The binder covered a long, mostly helical surface of the flagellar hook capping protein from Thermoanaerobacteraceae, running from a patch of leucines and phenylalanines to the strands near the C-terminus.

Target sequence: MNVNTNYSVLPPSNQNKVTTKSKLGKDDFLMLLVTQLKNQDPLNPVDDKEFLAQLAQFSALEQMQNLNESFNSVKAIALIGKNVYATINDGNGNYKEVFGKVDAVYRENGQYFLKVKGLDIPLDAVRAVTE

The starting design, a 91-residue minibinder: SDALNSVLLRALDFSRDFDSAVDDFYSKLRTALRKVRRREARKRRGGGGSDDDDDAAAAEAAIKSLRKALRSAVGLKPEQQSLIKEHQAAQ

Predicted starting complex, target first:
């Protein structure tokens, strides 16, 4: 029995949310741009080219974000068997430095983690890589 | 090899810098949304006087900051700039 059948049959209730905060942020960003056009000073109007450029910039940001997320698995896997130097925050305002070999890689909640000396290290905490 | 490890570390550094710039952009988007919503709500209630002018100025400043963050995030490419300079130097 699979309670996850909701994913495939849900109407587009989560389309903006399934596309993450960045796509919800797209509608919010568009709302800001439209509101700005409505409130612009008629003596100093915003150029249509600038409006389109900002939309293009936001679309580029989304594409770069998607690409970066897609390559996270490749980056994490490439670290297996290598020695890494990482700095992690222990939640008490203290930093912990970890150096060791990457024994495994796993993904949890959409983020990649490295197993180093029995510790779970976020991929973005890596500061140095050696053999 | 050291060359492969160097490329891998540069890729990780770029990803970290980019993620930081994206976080900054969305933080500023959240701020700009809040200030614009405050301005629109005050306009709808028929507000006037200096409070409307203050809300308008705050919203405009937040939007300007957001635009700068967006330009920075899509233009922040230290690896791309380095590769371009290396390519140009090799020409």

The binder's first helix ran the length of this surface, and its second lay alongside, over target F29, Q54 and L61. All structures here were modeled, so every effect on binding is a prediction rather than a measurement. Each candidate was made from the working design, the best up to that point, and compared with it. Changes always refer to binder residues.

## Candidate 1: F25L

F25, in the first helix, packed against target F29, F58 and L61. Binding computed for F25L was far weaker, and no reliable pose emerged. Leucine is hydrophobic too, but probably could not fill the space that the ring occupied.

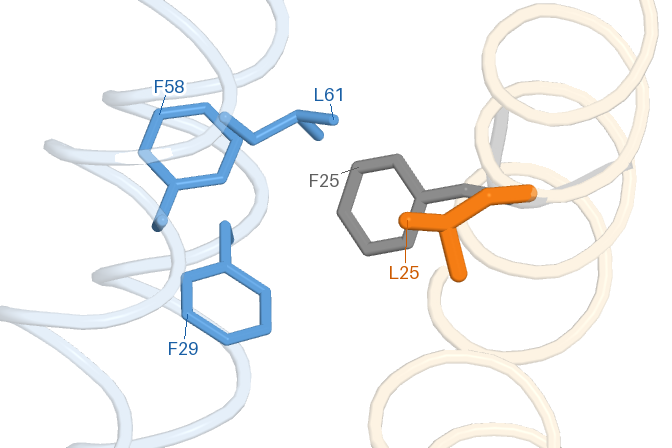
F25L overlaid on the earlier pose beside target F29, F58 and L61, with the old side chain gray, the new one orange and target residues blue. Each close-up shows one of several predicted models, with close polar atoms joined by dashes; a bond that most other predictions lack is treated as absent in the text.

## Candidate 2: R67K

R67, in the second helix, hydrogen-bonded to and lay against target Q54. The modeled complex suggested that R67K tightened binding. Lysine stayed against Q54 but moved its hydrogen bond to target Q36, perhaps an easier fit for its slimmer tip. This became the working design.

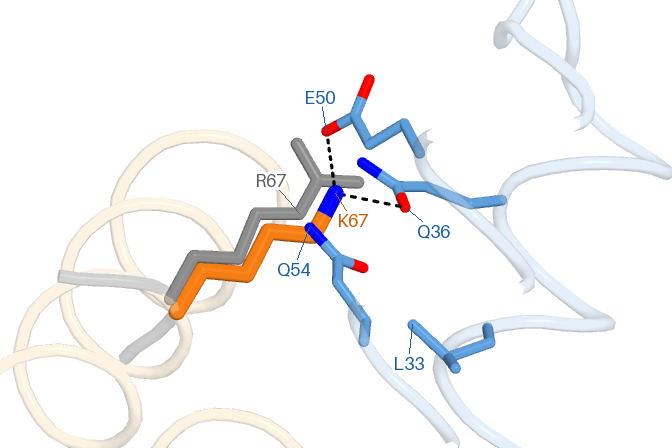
R67K with target Q36, E50 and Q54.

## Candidate 3: R16N

R16 hydrogen-bonded to the backbone of target D124 and V126 and rested on R127, despite their like charges. The predicted call on R16N was much worse. The binder had no dependable placement, likely because asparagine was too short to reach those backbone groups.

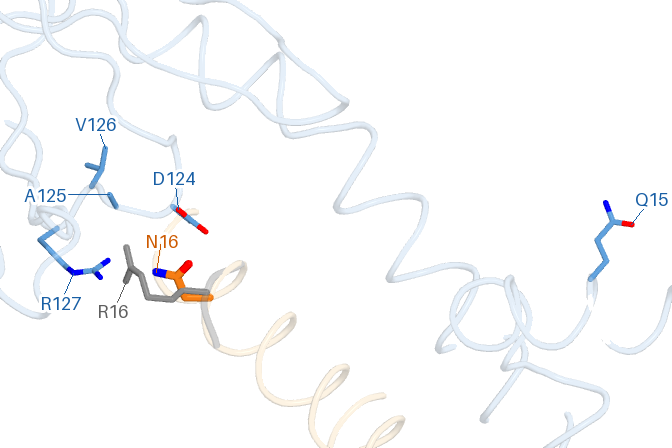
R16N with target D124, V126 and R127.

## Candidate 4: L9Q and D19E

L9 lay on target R127 and A128, and D19 hydrogen-bonded to target N68. With L9Q and D19E, predicted binding stayed about flat, and neither was kept. Q9 bonded to the backbone of target R127 and V129, while E19 retained N68 but approached the like-charged target D124. Binder L12 and R16 lost some contacts, so gains and losses may have canceled.

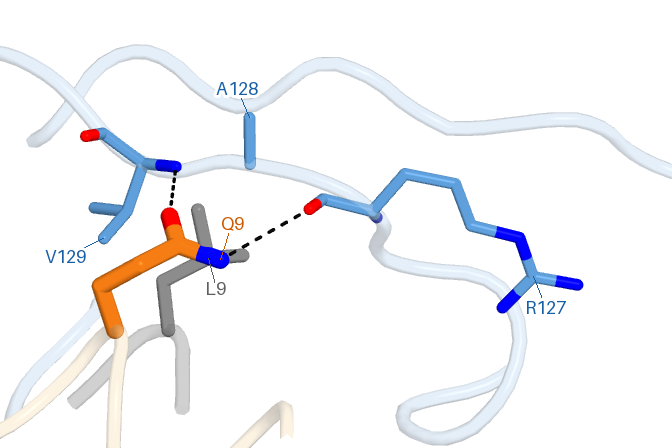
L9Q with target R127, A128 and V129.

## Candidate 5: R30K

R30 only grazed target L24. Where R30K was made, predicted affinity was essentially preserved. Lysine made no lasting contact, suggesting little was at stake in this swap, and the working design stood.

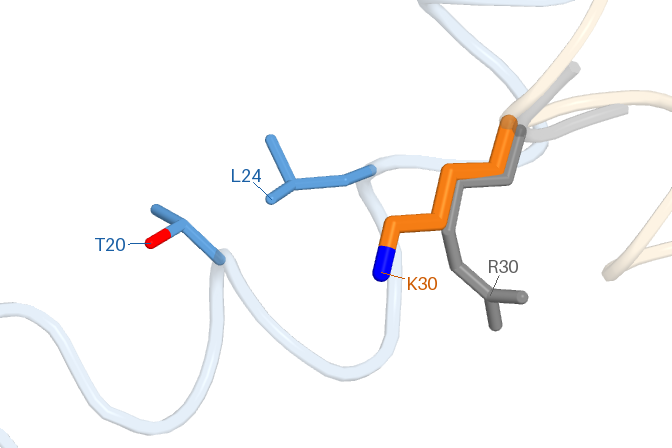
R30K with target T20 and L24.

## Candidate 6: F18M

F18 sat among target L61, M64, Q65 and N68. For F18M, predicted binding went sharply downward. Methionine held only M64, and binder L8 lost target K75. A narrow, flexible chain apparently could not cover the surface as the flat ring had.

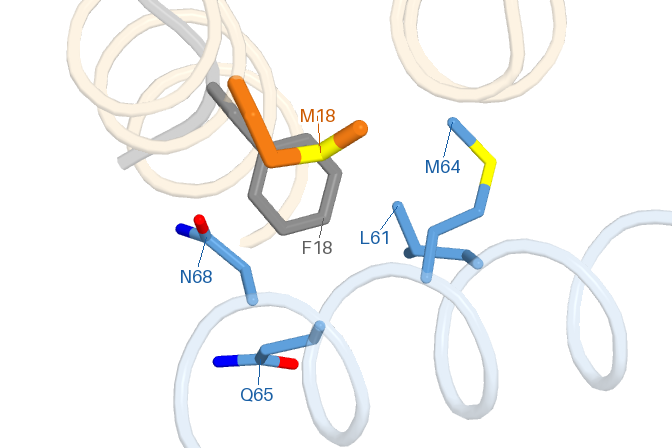
F18M with target L61, M64, Q65 and N68.

## Candidate 7: F14Y and R37P

F14 brushed target M64, and R37 brushed target M31. Computed binding for F14Y with R37P was far weaker, with no trustworthy pose. Such light contacts hardly explained the loss. Proline may have disrupted the first helix, though the tyrosine could not be ruled out.

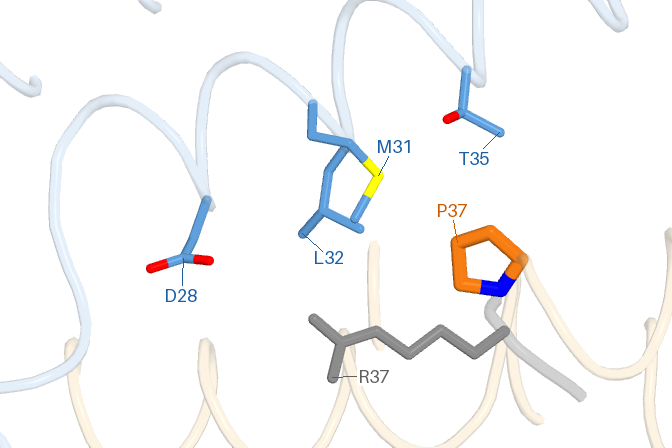
R37P overlaid on the earlier pose near target D28, M31, L32 and T35.

## Candidate 8: S15N and K85E

S15 hydrogen-bonded to target N68 and K75, whereas K85 had no stable partner on the target. Modeling suggested that S15N with K85E greatly loosened binding, leaving the pose uncertain. Asparagine may have crowded a polar site suited to serine, but the charge reversal could also have contributed.

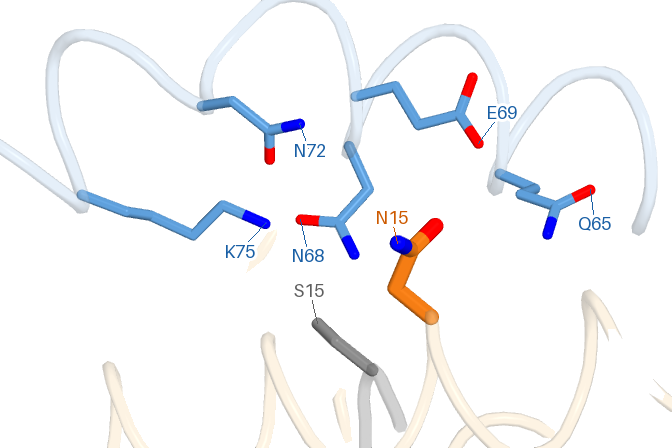
S15N with target N68, N72 and K75.

## Candidate 9: L29M and K43R

L29 packed against target L24, D28, F29 and L32, and K43 just reached target N39. The prediction for L29M with K43R was better binding, and both were carried forward. M29 kept those partners except L32, which binder A32 now touched. R43 made no persistent contact, but binder R39 gained a hydrogen bond to target N39. Methionine's flexibility may have let the helix settle, although neither change was tested alone.

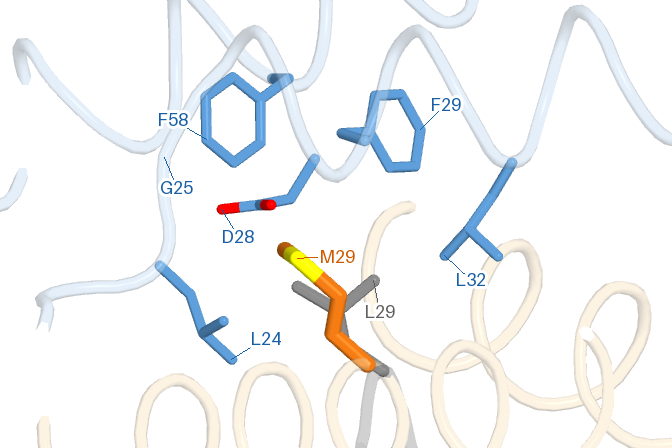
L29M with target L24, D28, F29 and L32.

## Candidate 10: R16M and F25I

R16 held the backbone of target D124 and V126, and F25 met target F29, F58 and L61. R16M with F25I sent predicted binding far down and gave no credible pose. Methionine cannot make arginine's side-chain hydrogen bonds, and isoleucine, like leucine, lacks the ring. Either loss might have sufficed.

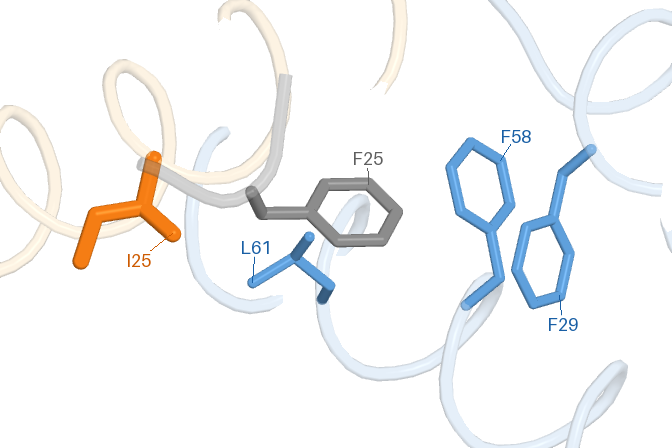
F25I overlaid on the earlier pose beside target F29, F58 and L61.

## Candidate 11: N5I and A73S

N5 hydrogen-bonded to target K82 and E131 and touched V129, while A73 skimmed target L61 and M64. With N5I and A73S, expected affinity fell steeply, and the complex could not be modeled with confidence. Isoleucine removed a polar link, and serine put a hydroxyl beside hydrophobic residues. Their effects could not be separated.

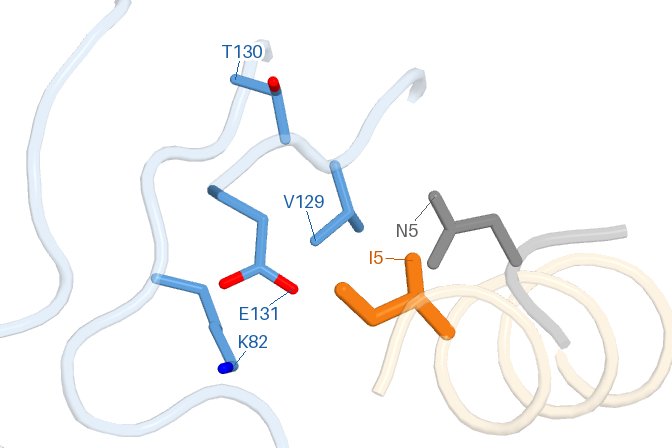
N5I with target K82, V129 and E131.

## Candidate 12: L76M

L76, in the second helix, had no consistent target contact. For L76M, predicted binding moved upward, making this the working design. Methionine itself only grazed target M64, but binder Q80 now packed on that residue and bonded to its backbone, and binder A11 met target F71. Other contacts lapsed, including binder S15's bond to target K75. The benefit was probably indirect, through a small adjustment of the helices.

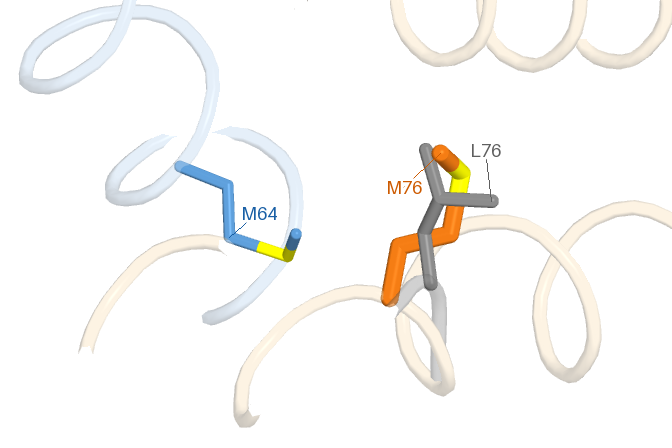
L76M with target M64.

## Candidate 13: R39K and R71H

Binder R39 hydrogen-bonded to target N39, and R71 lightly touched target Q57. Binding computed for R39K with R71H was about unaltered. K39 lost the bond while H71 gained one to Q57, plausibly an even trade. Neither change was retained.

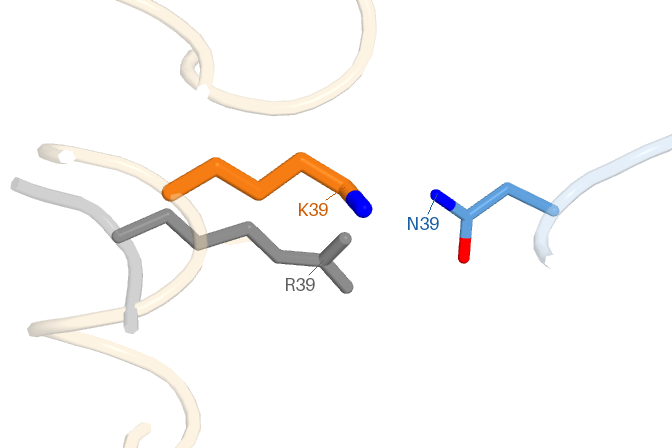
R39K with target N39.

## Candidate 14: L9F and I84P

L9 rested on target A128, and I84 on target F71. The model indicated that L9F with I84P loosened binding greatly. F9 packed on target R127 and A128, but P84 lost F71, and binder S1 and N5 lost their hydrogen bonds to the target. Proline may have distorted the second helix, or the larger ring may have displaced the binder's N-terminus.

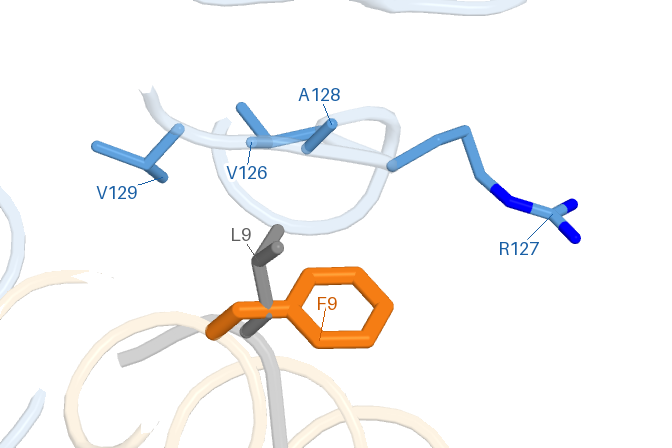
L9F with target R127, A128 and V129.

## Candidate 15: L12A and L33P

L12 nestled against target K75, L123 and V126, and binder L33 against target D28 and L32. The predicted verdict on L12A with L33P was much worse, with no convincing pose. Alanine likely left a gap and proline likely strained the helix, so neither could be singled out.

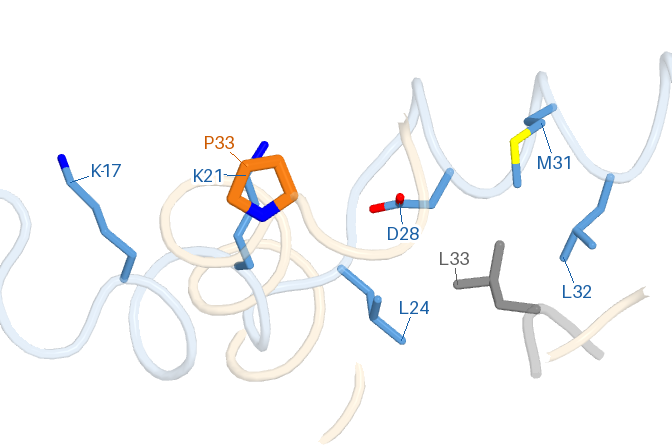
L33P overlaid on the earlier pose near target D28, M31 and L32.

## Candidate 16: L8Y and M76L

L8 lay against target K75 and A78, and M76 grazed target M64. L8Y with M76L brought predicted binding down. Y8 touched target L79 and V129 instead, binder S1 lost target E131, and binder N5 lost target K82. L76 still grazed M64. Tyrosine may have been too bulky, but undoing the earlier gain at position 76 could also explain the drop.

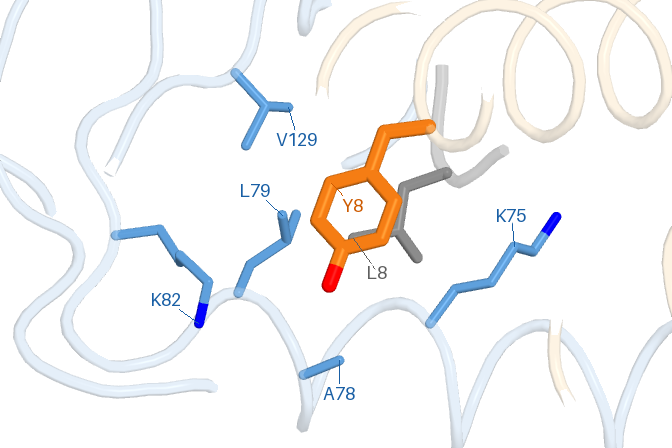
L8Y with target K75, A78, L79 and V129.

## Candidate 17: Y26E

Y26 packed against target L24. Where Y26E was made, predicted affinity dropped sharply. Glutamate scarcely reached target K23, the pose shifted, and binder M29 and R30 both lost L24. The ring had probably held this target loop through nonpolar contact that a carboxylate could not supply.

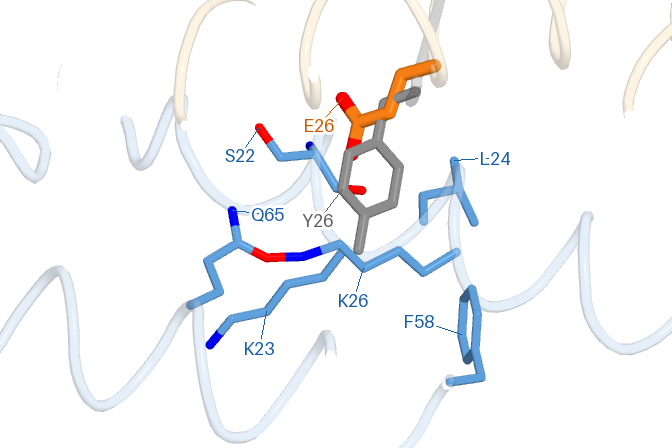
Y26E with target S22, K23 and L24.

## Candidate 18: L9E

L9 sat on target A128. For L9E, predicted binding showed no clear movement, and leucine stayed. Glutamate packed on target A128 and V129 and bonded to the V129 backbone. As with glutamine earlier, this strand appeared to accept a polar neighbor without rewarding it.

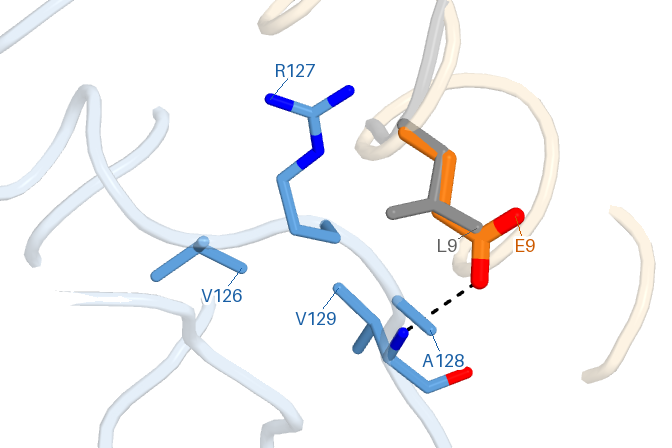
L9E with target A128 and V129.

## Candidate 19: S1Q and A32S

S1 hydrogen-bonded through its backbone to target E131, and binder A32 touched target L32. Computed binding for S1Q with A32S was far weaker, and no reliable pose was found. Glutamine could in principle keep a backbone bond, so a hydroxyl against L32 was a plausible cause, but it was not isolated.

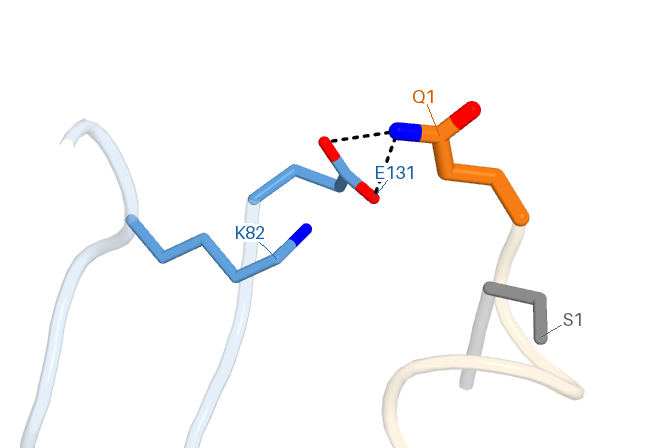
S1Q with target K82 and E131.

## The final design

The best design overall was candidate 12, carrying L29M, K43R, R67K and L76M: SDALNSVLLRALDFSRDFDSAVDDFYSKMRTALRKVRRREARRRRGGGGSDDDDDAAAAEAAIKSLKKALRSAVGMKPEQQSLIKEHQAAQ

It was predicted to bind far better than the start, with a confidently modeled interface in which K67 also formed a salt bridge to target E50.

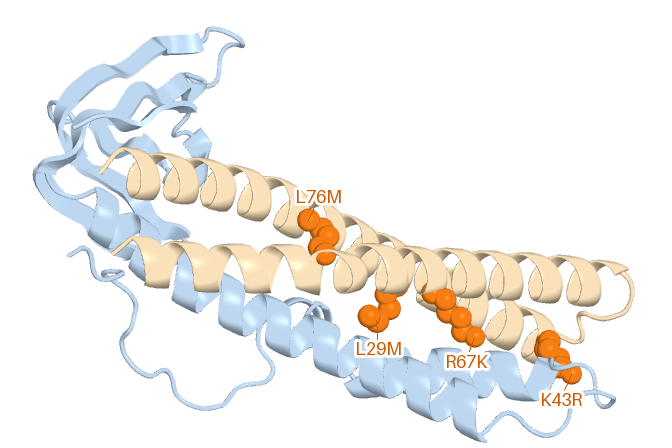
The final complex, with the target pale blue, the binder pale orange and side chains differing from the start as orange spheres.

## What this target wants

The predictions favored aromatic side chains along the binder's first helix: F18 against target L61 and M64, F25 against target F29, F58 and L61, and Y26 against target L24. They also favored the long reach of binder R16 to the backbone of target D124 and V126. Each of these suffered badly when replaced alone.

In the second helix, the models preferred lysine at 67, near target Q36, E50 and Q54, and methionine at 76, near target M64. Methionine at 29 helped only in the company of K43R, as far as was tested. Paired changes gave weaker support for keeping polar N5 and S15, leucines at 8, 12 and 33, and alanines at 32 and 73.

Binder position 9 tolerated polar residues, and positions 19, 30, 39 and 71 accepted similar side chains without predicted gain. The predictions argued against replacing the key rings with aliphatic or acidic side chains, shortening R16, or putting proline in either helix, although proline was never tried alone.